An isoleucine set among three prolines marks a loop of the target, a DUF4286 domain-containing protein from Mycobacteriaceae. The binder is a nanobody, with residues numbered sequentially rather than by an antibody scheme. All structures here are computer models, and the effects on binding are predicted from them, not measured.

Target sequence: MARGIIYLETRPVSPDRVDEYHKWYNDIHLAEICSVDGIVSARRFAPTDGEGPFIAIYELECDDLDAVVDRLGELGRSGKMSSLELLDMQTPPIPKVYREIGSYQK

Starting nanobody: EVQLVESGGGLVKPGGSLRLSCAASGFTVSYATMAWFRQAPGKEREFVSAINITSMFFYVDSVKGRFTISRDNAKNSLYLQMNSLRAEDTAVYYCAAFDSFSSPSTESEYWGQGTLVTVSS

Predicted complex (target, then binder):
Amino acid sequence: MARGIIYLETRPVSPDRVDEYHKWYNDIHLAEICSVDGIVSARRFAPTDGEGPFIAIYELECDDLDAVVDRLGELGRSGKMSSLELLDMQTPPIPKVYREIGSYQK
Amino acid sequence: EVQLVESGGGLVKPGGSLRLSCAASGFTVSYATMAWFRQAPGKEREFVSAINITSMFFYVDSVKGRFTISRDNAKNSLYLQMNSLRAEDTAVYYCAAFDSFSSPSTESEYWGQGTLVTVSS
Repeated sequence: MARGIIYLETRPVSPDRVDEYHKWYNDIHLAEICSVDGIVSARRFAPTDGEGPFIAIYELECDDLDAVVDRLGELGRSGKMSSLELLDMQTPPIPKVYREIGSYQK
Repeated sequence: EVQLVESGGGLVKPGGSLRLSCAASGFTVSYATMAWFRQAPGKEREFVSAINITSMFFYVDSVKGRFTISRDNAKNSLYLQMNSLRAEDTAVYYCAAFDSFSSPSTESEYWGQGTLVTVSS
């Protein structure tokens, strides 16, 4: 069992659609991504003093992290995901994959 | 060393088609977000299309339905099929790669030298 994350920064497509973007992301998009086997949870973060970029962190638990990326690709090609029209594509979203190499619990 | 080499640009009449290619070396295209950007004279470079590591496709609205991005993992190459070309598509087109397996605090982006597309009567 390997653990990791997918880290992603996104921005709303325009300032006048920020509320739509957050609502769609929280109510629809996170659940669509987490429907993939091996993605066990998701969290989103805003800058404490600013308007973005906004971070999504997807927690991965799987024997093979590359298999999770492949399953996300299948979902993306399936036509079952909601529209990404609310994302700013001038700064395209770039998912990054990391393997857990240490942890601490208080 | 990472290299991106674009080809396929040229002069074409409005309504015509071109297919751009980008040959990558020094990395595997399926491990990066691959993108096409363009820059018209006197303008800022602008996003055209991208394909990410999960094979999701993105297009700027002005090219939707006319341009198609694709990649060929066996040839380690990225393509842009451009149909129904218009004068406003005239620009230098750049292939770009954004590494998906690097630290978030480190920018890892690579650019080709560009290929000129001129759409003119």

Each candidate is made from, and compared with, the best design so far, called the parent sequence. All substitutions are in the nanobody.

The starting nanobody has no reliable placement on the target, so its contacts are unknown. What follows from F101L, which trades an aromatic ring in CDR3 for a branched aliphatic side chain?

Prediction: Predicted affinity stays about the same. The placement remains uncertain, leaving no contacts to interpret.

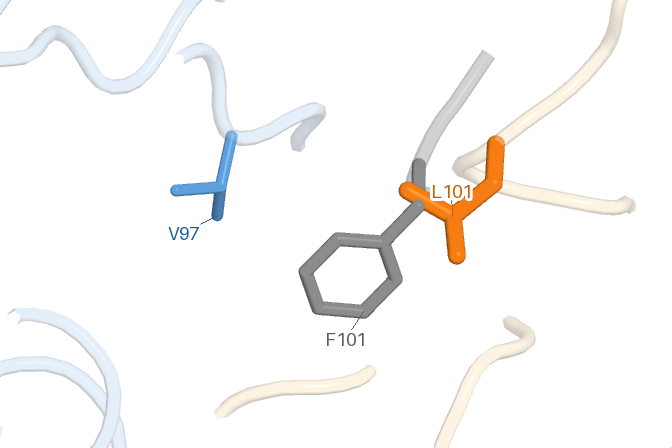
F101L is shown near target V97, with the old side chain gray, the new one orange and the target residue blue. Only one of the repeated predictions is pictured each time, with dashes for its possible hydrogen bonds; only those that persist from model to model count as bonds in the text.

What happens when T33G removes a CDR1 side chain while S100N and S102F enlarge two CDR3 serines?

Prediction: Predicted affinity falls. No dependable binding geometry emerges, and the loss cannot be assigned to any one substitution.

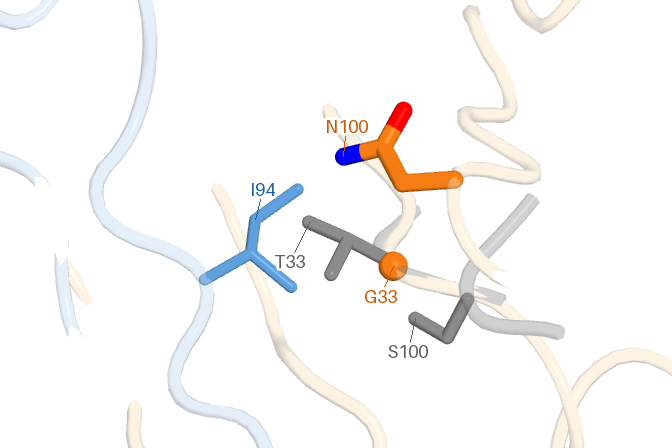
S100N and T33G are shown with target I94, the old binder overlaid on the new pose.

N52D in CDR2 and S102D in CDR3 add negative charges, while F98S removes a CDR3 ring. How does this candidate compare?

Prediction: It has lower predicted affinity. The complex is still too uncertain to show why.

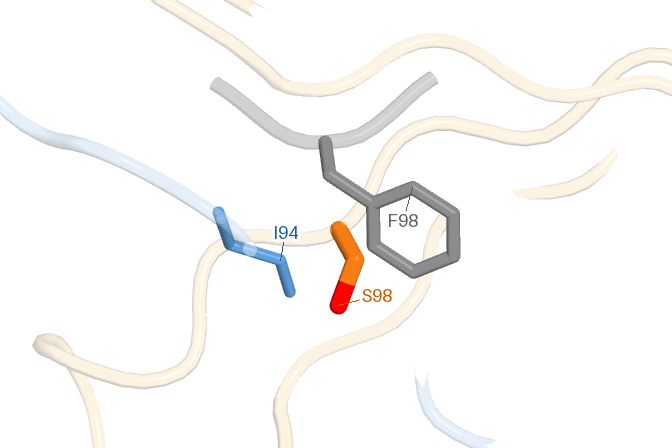
F98S is shown beside target I94.

What is the effect of P104R, which replaces a rigid CDR3 proline with a flexible, positively charged arginine?

Prediction: Predicted affinity hardly moves, and the nanobody still lacks a settled position. The starting design remains the parent sequence.

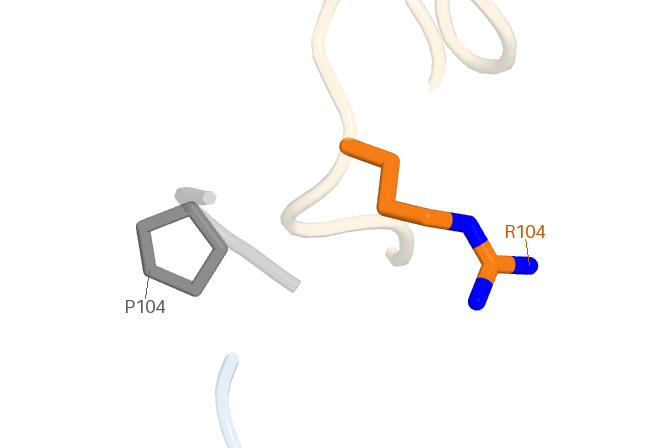
P104R is shown with the old binder overlaid on the new pose and no target residue close enough to draw.

T54F exchanges a small, polar CDR2 threonine, whose contacts are unknown, for a large aromatic residue. What does that do?

Prediction: Predicted affinity rises sharply, and this candidate becomes the parent sequence. The nanobody now has a defined placement, with F54 against target I6 and V97 in strands, V69 and L72 in a helix, and P95 in the proline-rich loop. The ring probably anchors the binder by filling a hydrophobic pocket where these elements meet.

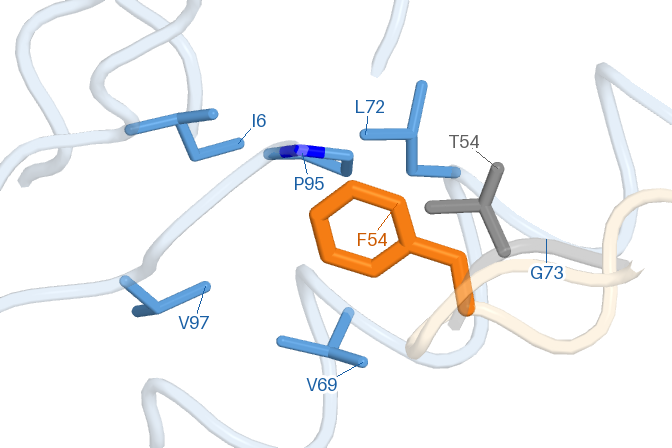
T54F is shown among target I6, V69, L72, G73, P95 and V97.

Binder F54 touches target I6, V69, L72, P95 and V97. How does F54V, smaller but still nonpolar, fare?

Prediction: Predicted affinity is far lower. Valine reaches only target L72, which suggests that it leaves much of the pocket empty.

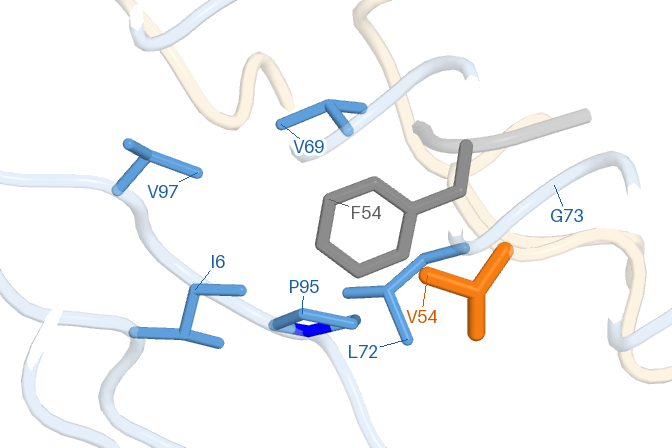
F54V is shown among target I6, V69, L72, G73, P95 and V97.

What about F54I, which replaces the same ring with a side chain one carbon larger than valine?

Prediction: Again, predicted affinity falls steeply. Isoleucine also contacts only target L72, so hydrophobicity alone seems insufficient without the ring's reach and shape. F54 stays.

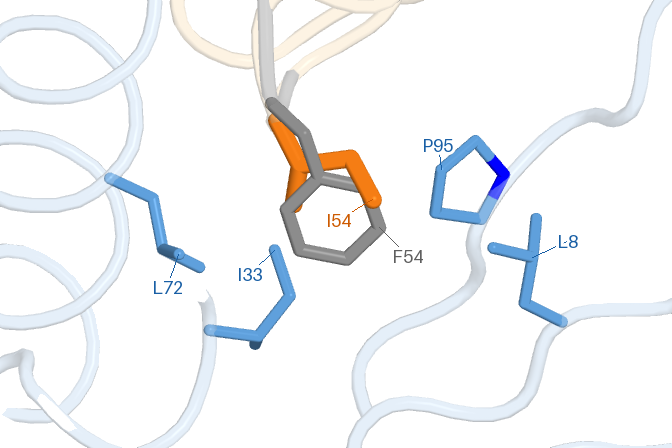
F54I is shown in overlay with target L8, I33, L72 and P95.

In CDR3, F98 rests against P92 and I94 of the target loop. What comes of shrinking it through F98V?

Prediction: Predicted affinity is essentially unchanged, and the parent sequence keeps F98. Valine retains target I94 but gives up P92. Elsewhere, binder Y31 gains target D66, and binder F54 gains target L8 and I33, possibly offsetting that loss.

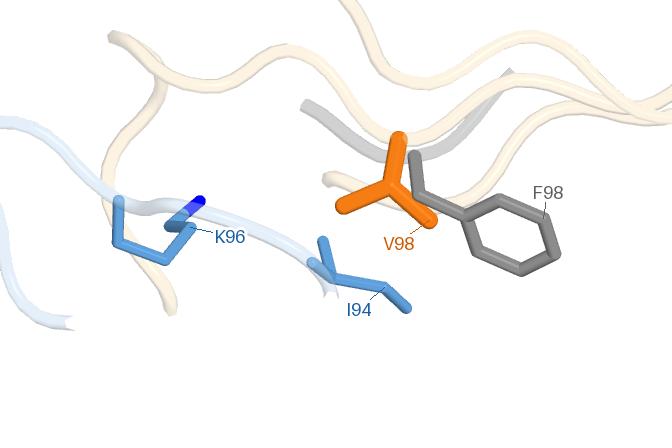
F98V is shown in overlay with target I94 and K96.

F98M puts a flexible, sulfur-containing chain where the ring meets target P92 and I94. What is the result?

Prediction: Predicted affinity falls. Methionine touches the same two residues, so the contacts do not explain the decline, though ordering a flexible chain may carry a cost.

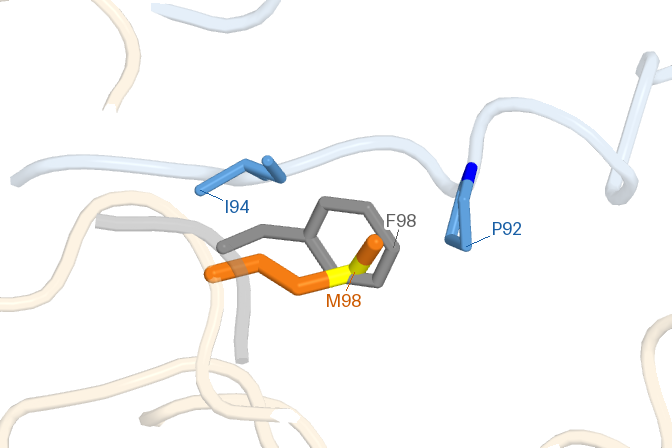
F98M is shown beside target P92 and I94.

How does F98I compare, with a branched isoleucine replacing that ring on the target loop?

Prediction: Predicted affinity holds about level, and the parent sequence stands. Like valine, isoleucine touches only target I94, while binder Y31 picks up target D66 and binder F54 picks up target I33 and Y58. Position 98 appears to tolerate a compact, branched side chain.

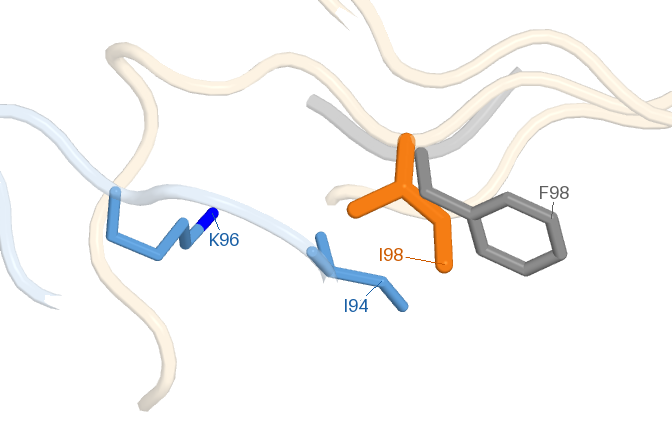
F98I is shown in overlay with target I94 and K96.

S100 in CDR3 lies against target K96. What follows when S100M replaces this small, polar side chain with a long, nonpolar one?

Prediction: Predicted affinity is lower, even though methionine touches target V69 and V97 and forms a backbone-to-backbone hydrogen bond with V97. These contacts do not account for the loss; the longer side chain may be hard to accommodate so close to the target strand.

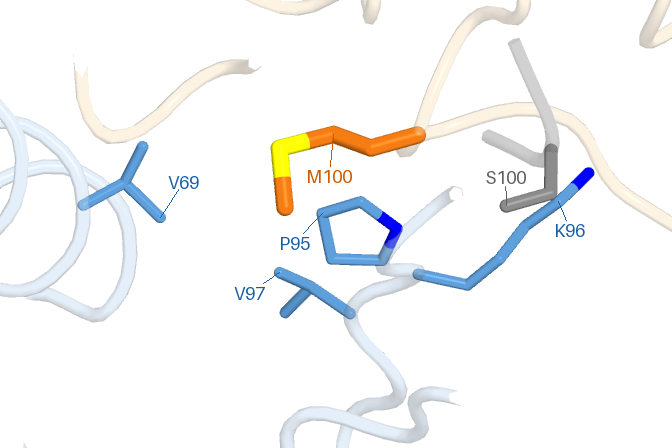
S100M is shown in overlay with target V69, P95, K96 and V97.

In CDR3, F98 contacts target P92 and I94, S100 lies against target K96, and T106 has no consistent partner on the target. What happens with F98V, S100A and T106N together?

Prediction: Predicted affinity is higher, and all three substitutions enter the parent sequence. V98 touches target I94, A100 forms a backbone-to-backbone hydrogen bond with target V97, and N106 makes no lasting target contact. Binder Y31, F54 and F101 gain target D66, I33 and L65, respectively. Alanine may let CDR3 settle along the target strand without methionine's bulk, but only F98V has been tried alone, with little effect, so the source of the gain is unresolved.

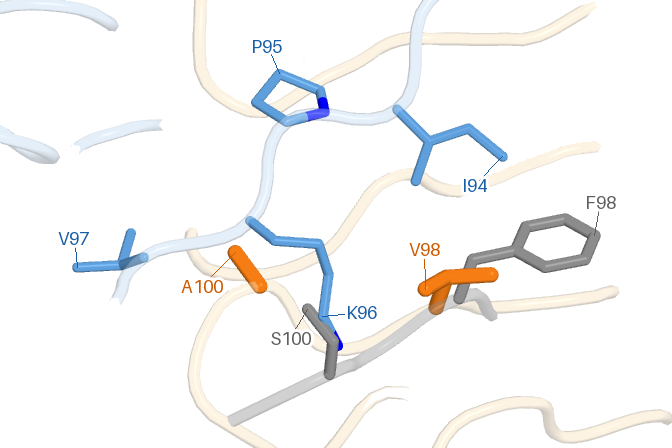
S100A and F98V are shown in overlay with target I94, P95, K96 and V97.

The backbone of binder A100 pairs with that of target V97. How does A100E, which adds length and a negative charge, fare?

Prediction: Predicted affinity falls sharply. Glutamate loses the hydrogen bond and only grazes target I94. Binder V98 leaves target I94, while binder F101 shifts from target L65 and D66 to P92 and I94. A large, charged residue here seems to push CDR3 out of register, and A100 stays.

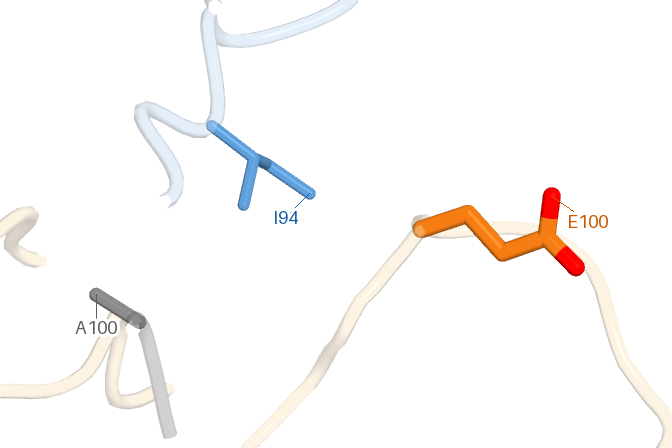
A100E is shown in overlay with target I94.

F57 in CDR2 makes only glancing contact with target M89. What is the effect of F57T, which swaps the ring for a small, polar side chain?

Prediction: Predicted affinity rises, and T57 joins the parent sequence. Threonine likewise just brushes target M89, so its own contacts do not explain the gain. Binder P104 now meets target Y98 and binder F101 loses target L65, suggesting a small adjustment in how the nanobody sits.

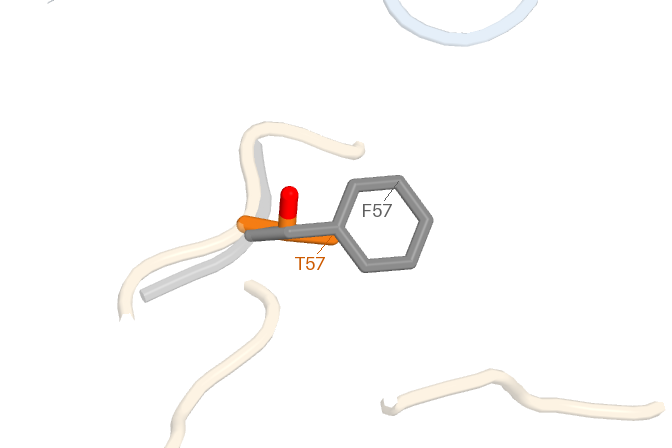
F57T is shown with no target residue close enough to draw.

D99 in CDR3 shares a backbone hydrogen bond with target K96. What does D99E do, keeping the charge but adding one carbon?

Prediction: There is little change in predicted affinity, and the parent sequence keeps D99. Glutamate preserves the hydrogen bond, which probably depends little on side-chain length.

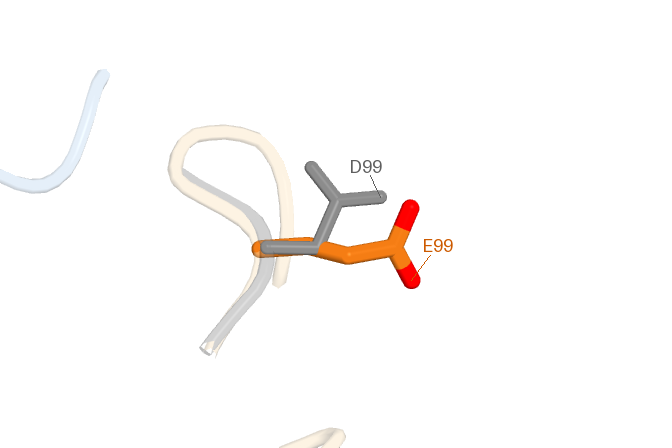
D99E is shown with no target residue near enough to appear.

T33 in CDR1 touches target I94. In CDR2, F54 now sits among target I6, I33, L72 and P95, while F58 covers target M89, P92 and P93. What comes of combining T33K, F54H and F58V?

Prediction: Predicted affinity is far lower, and the nanobody no longer has a reliable placement. A charge beside target I94, a more polar ring in the hydrophobic pocket and less cover for the prolines could each contribute, but their effects cannot be separated.

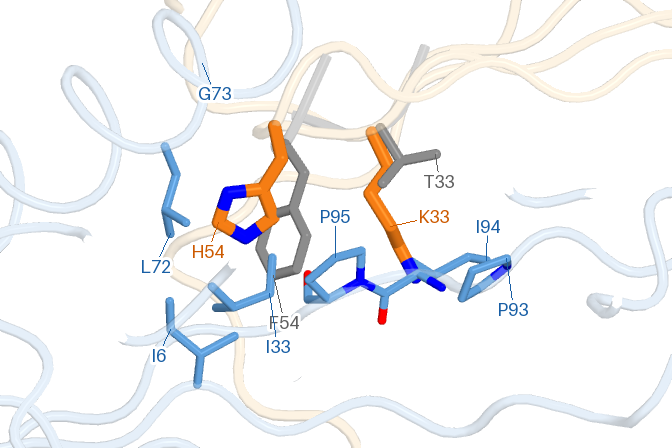
F54H and T33K are overlaid on the earlier design's pose, with target I6, I33, L72, G73, P93, I94 and P95.

The best design overall carries T54F, F57T, F98V, S100A and T106N. Its predicted affinity is far higher than that of the starting nanobody, and its interface is modelled with confidence.

Final nanobody: EVQLVESGGGLVKPGGSLRLSCAASGFTVSYATMAWFRQAPGKEREFVSAINIFSMTFYVDSVKGRFTISRDNAKNSLYLQMNSLRAEDTAVYYCAAVDAFSSPSNESEYWGQGTLVTVSS

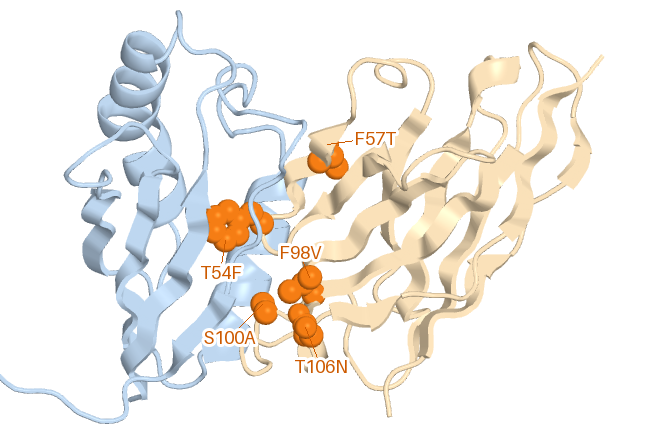
The final complex is shown with the target pale blue, the binder pale orange and the side chains that differ from the start as orange spheres.

Against this target, the predictions favor above all a large, nonpolar ring at binder position 54, in the pocket lined by target I6, I33, L72 and P95. Around it, the modelled interface has binder Y31 and F101 against the helix at target D66 and V69, and binder T33, F47, F58 and V98 over the proline-rich loop. CDR3 follows target K96 and V97 through backbone hydrogen bonds, with a small residue such as alanine favored at position 100. Position 98 accepts phenylalanine, valine or isoleucine, position 99 accepts either acidic residue, and threonine is preferred to phenylalanine at position 57. The predictions argue against valine or isoleucine at 54, methionine at 98, and long side chains, especially charged glutamate, at 100.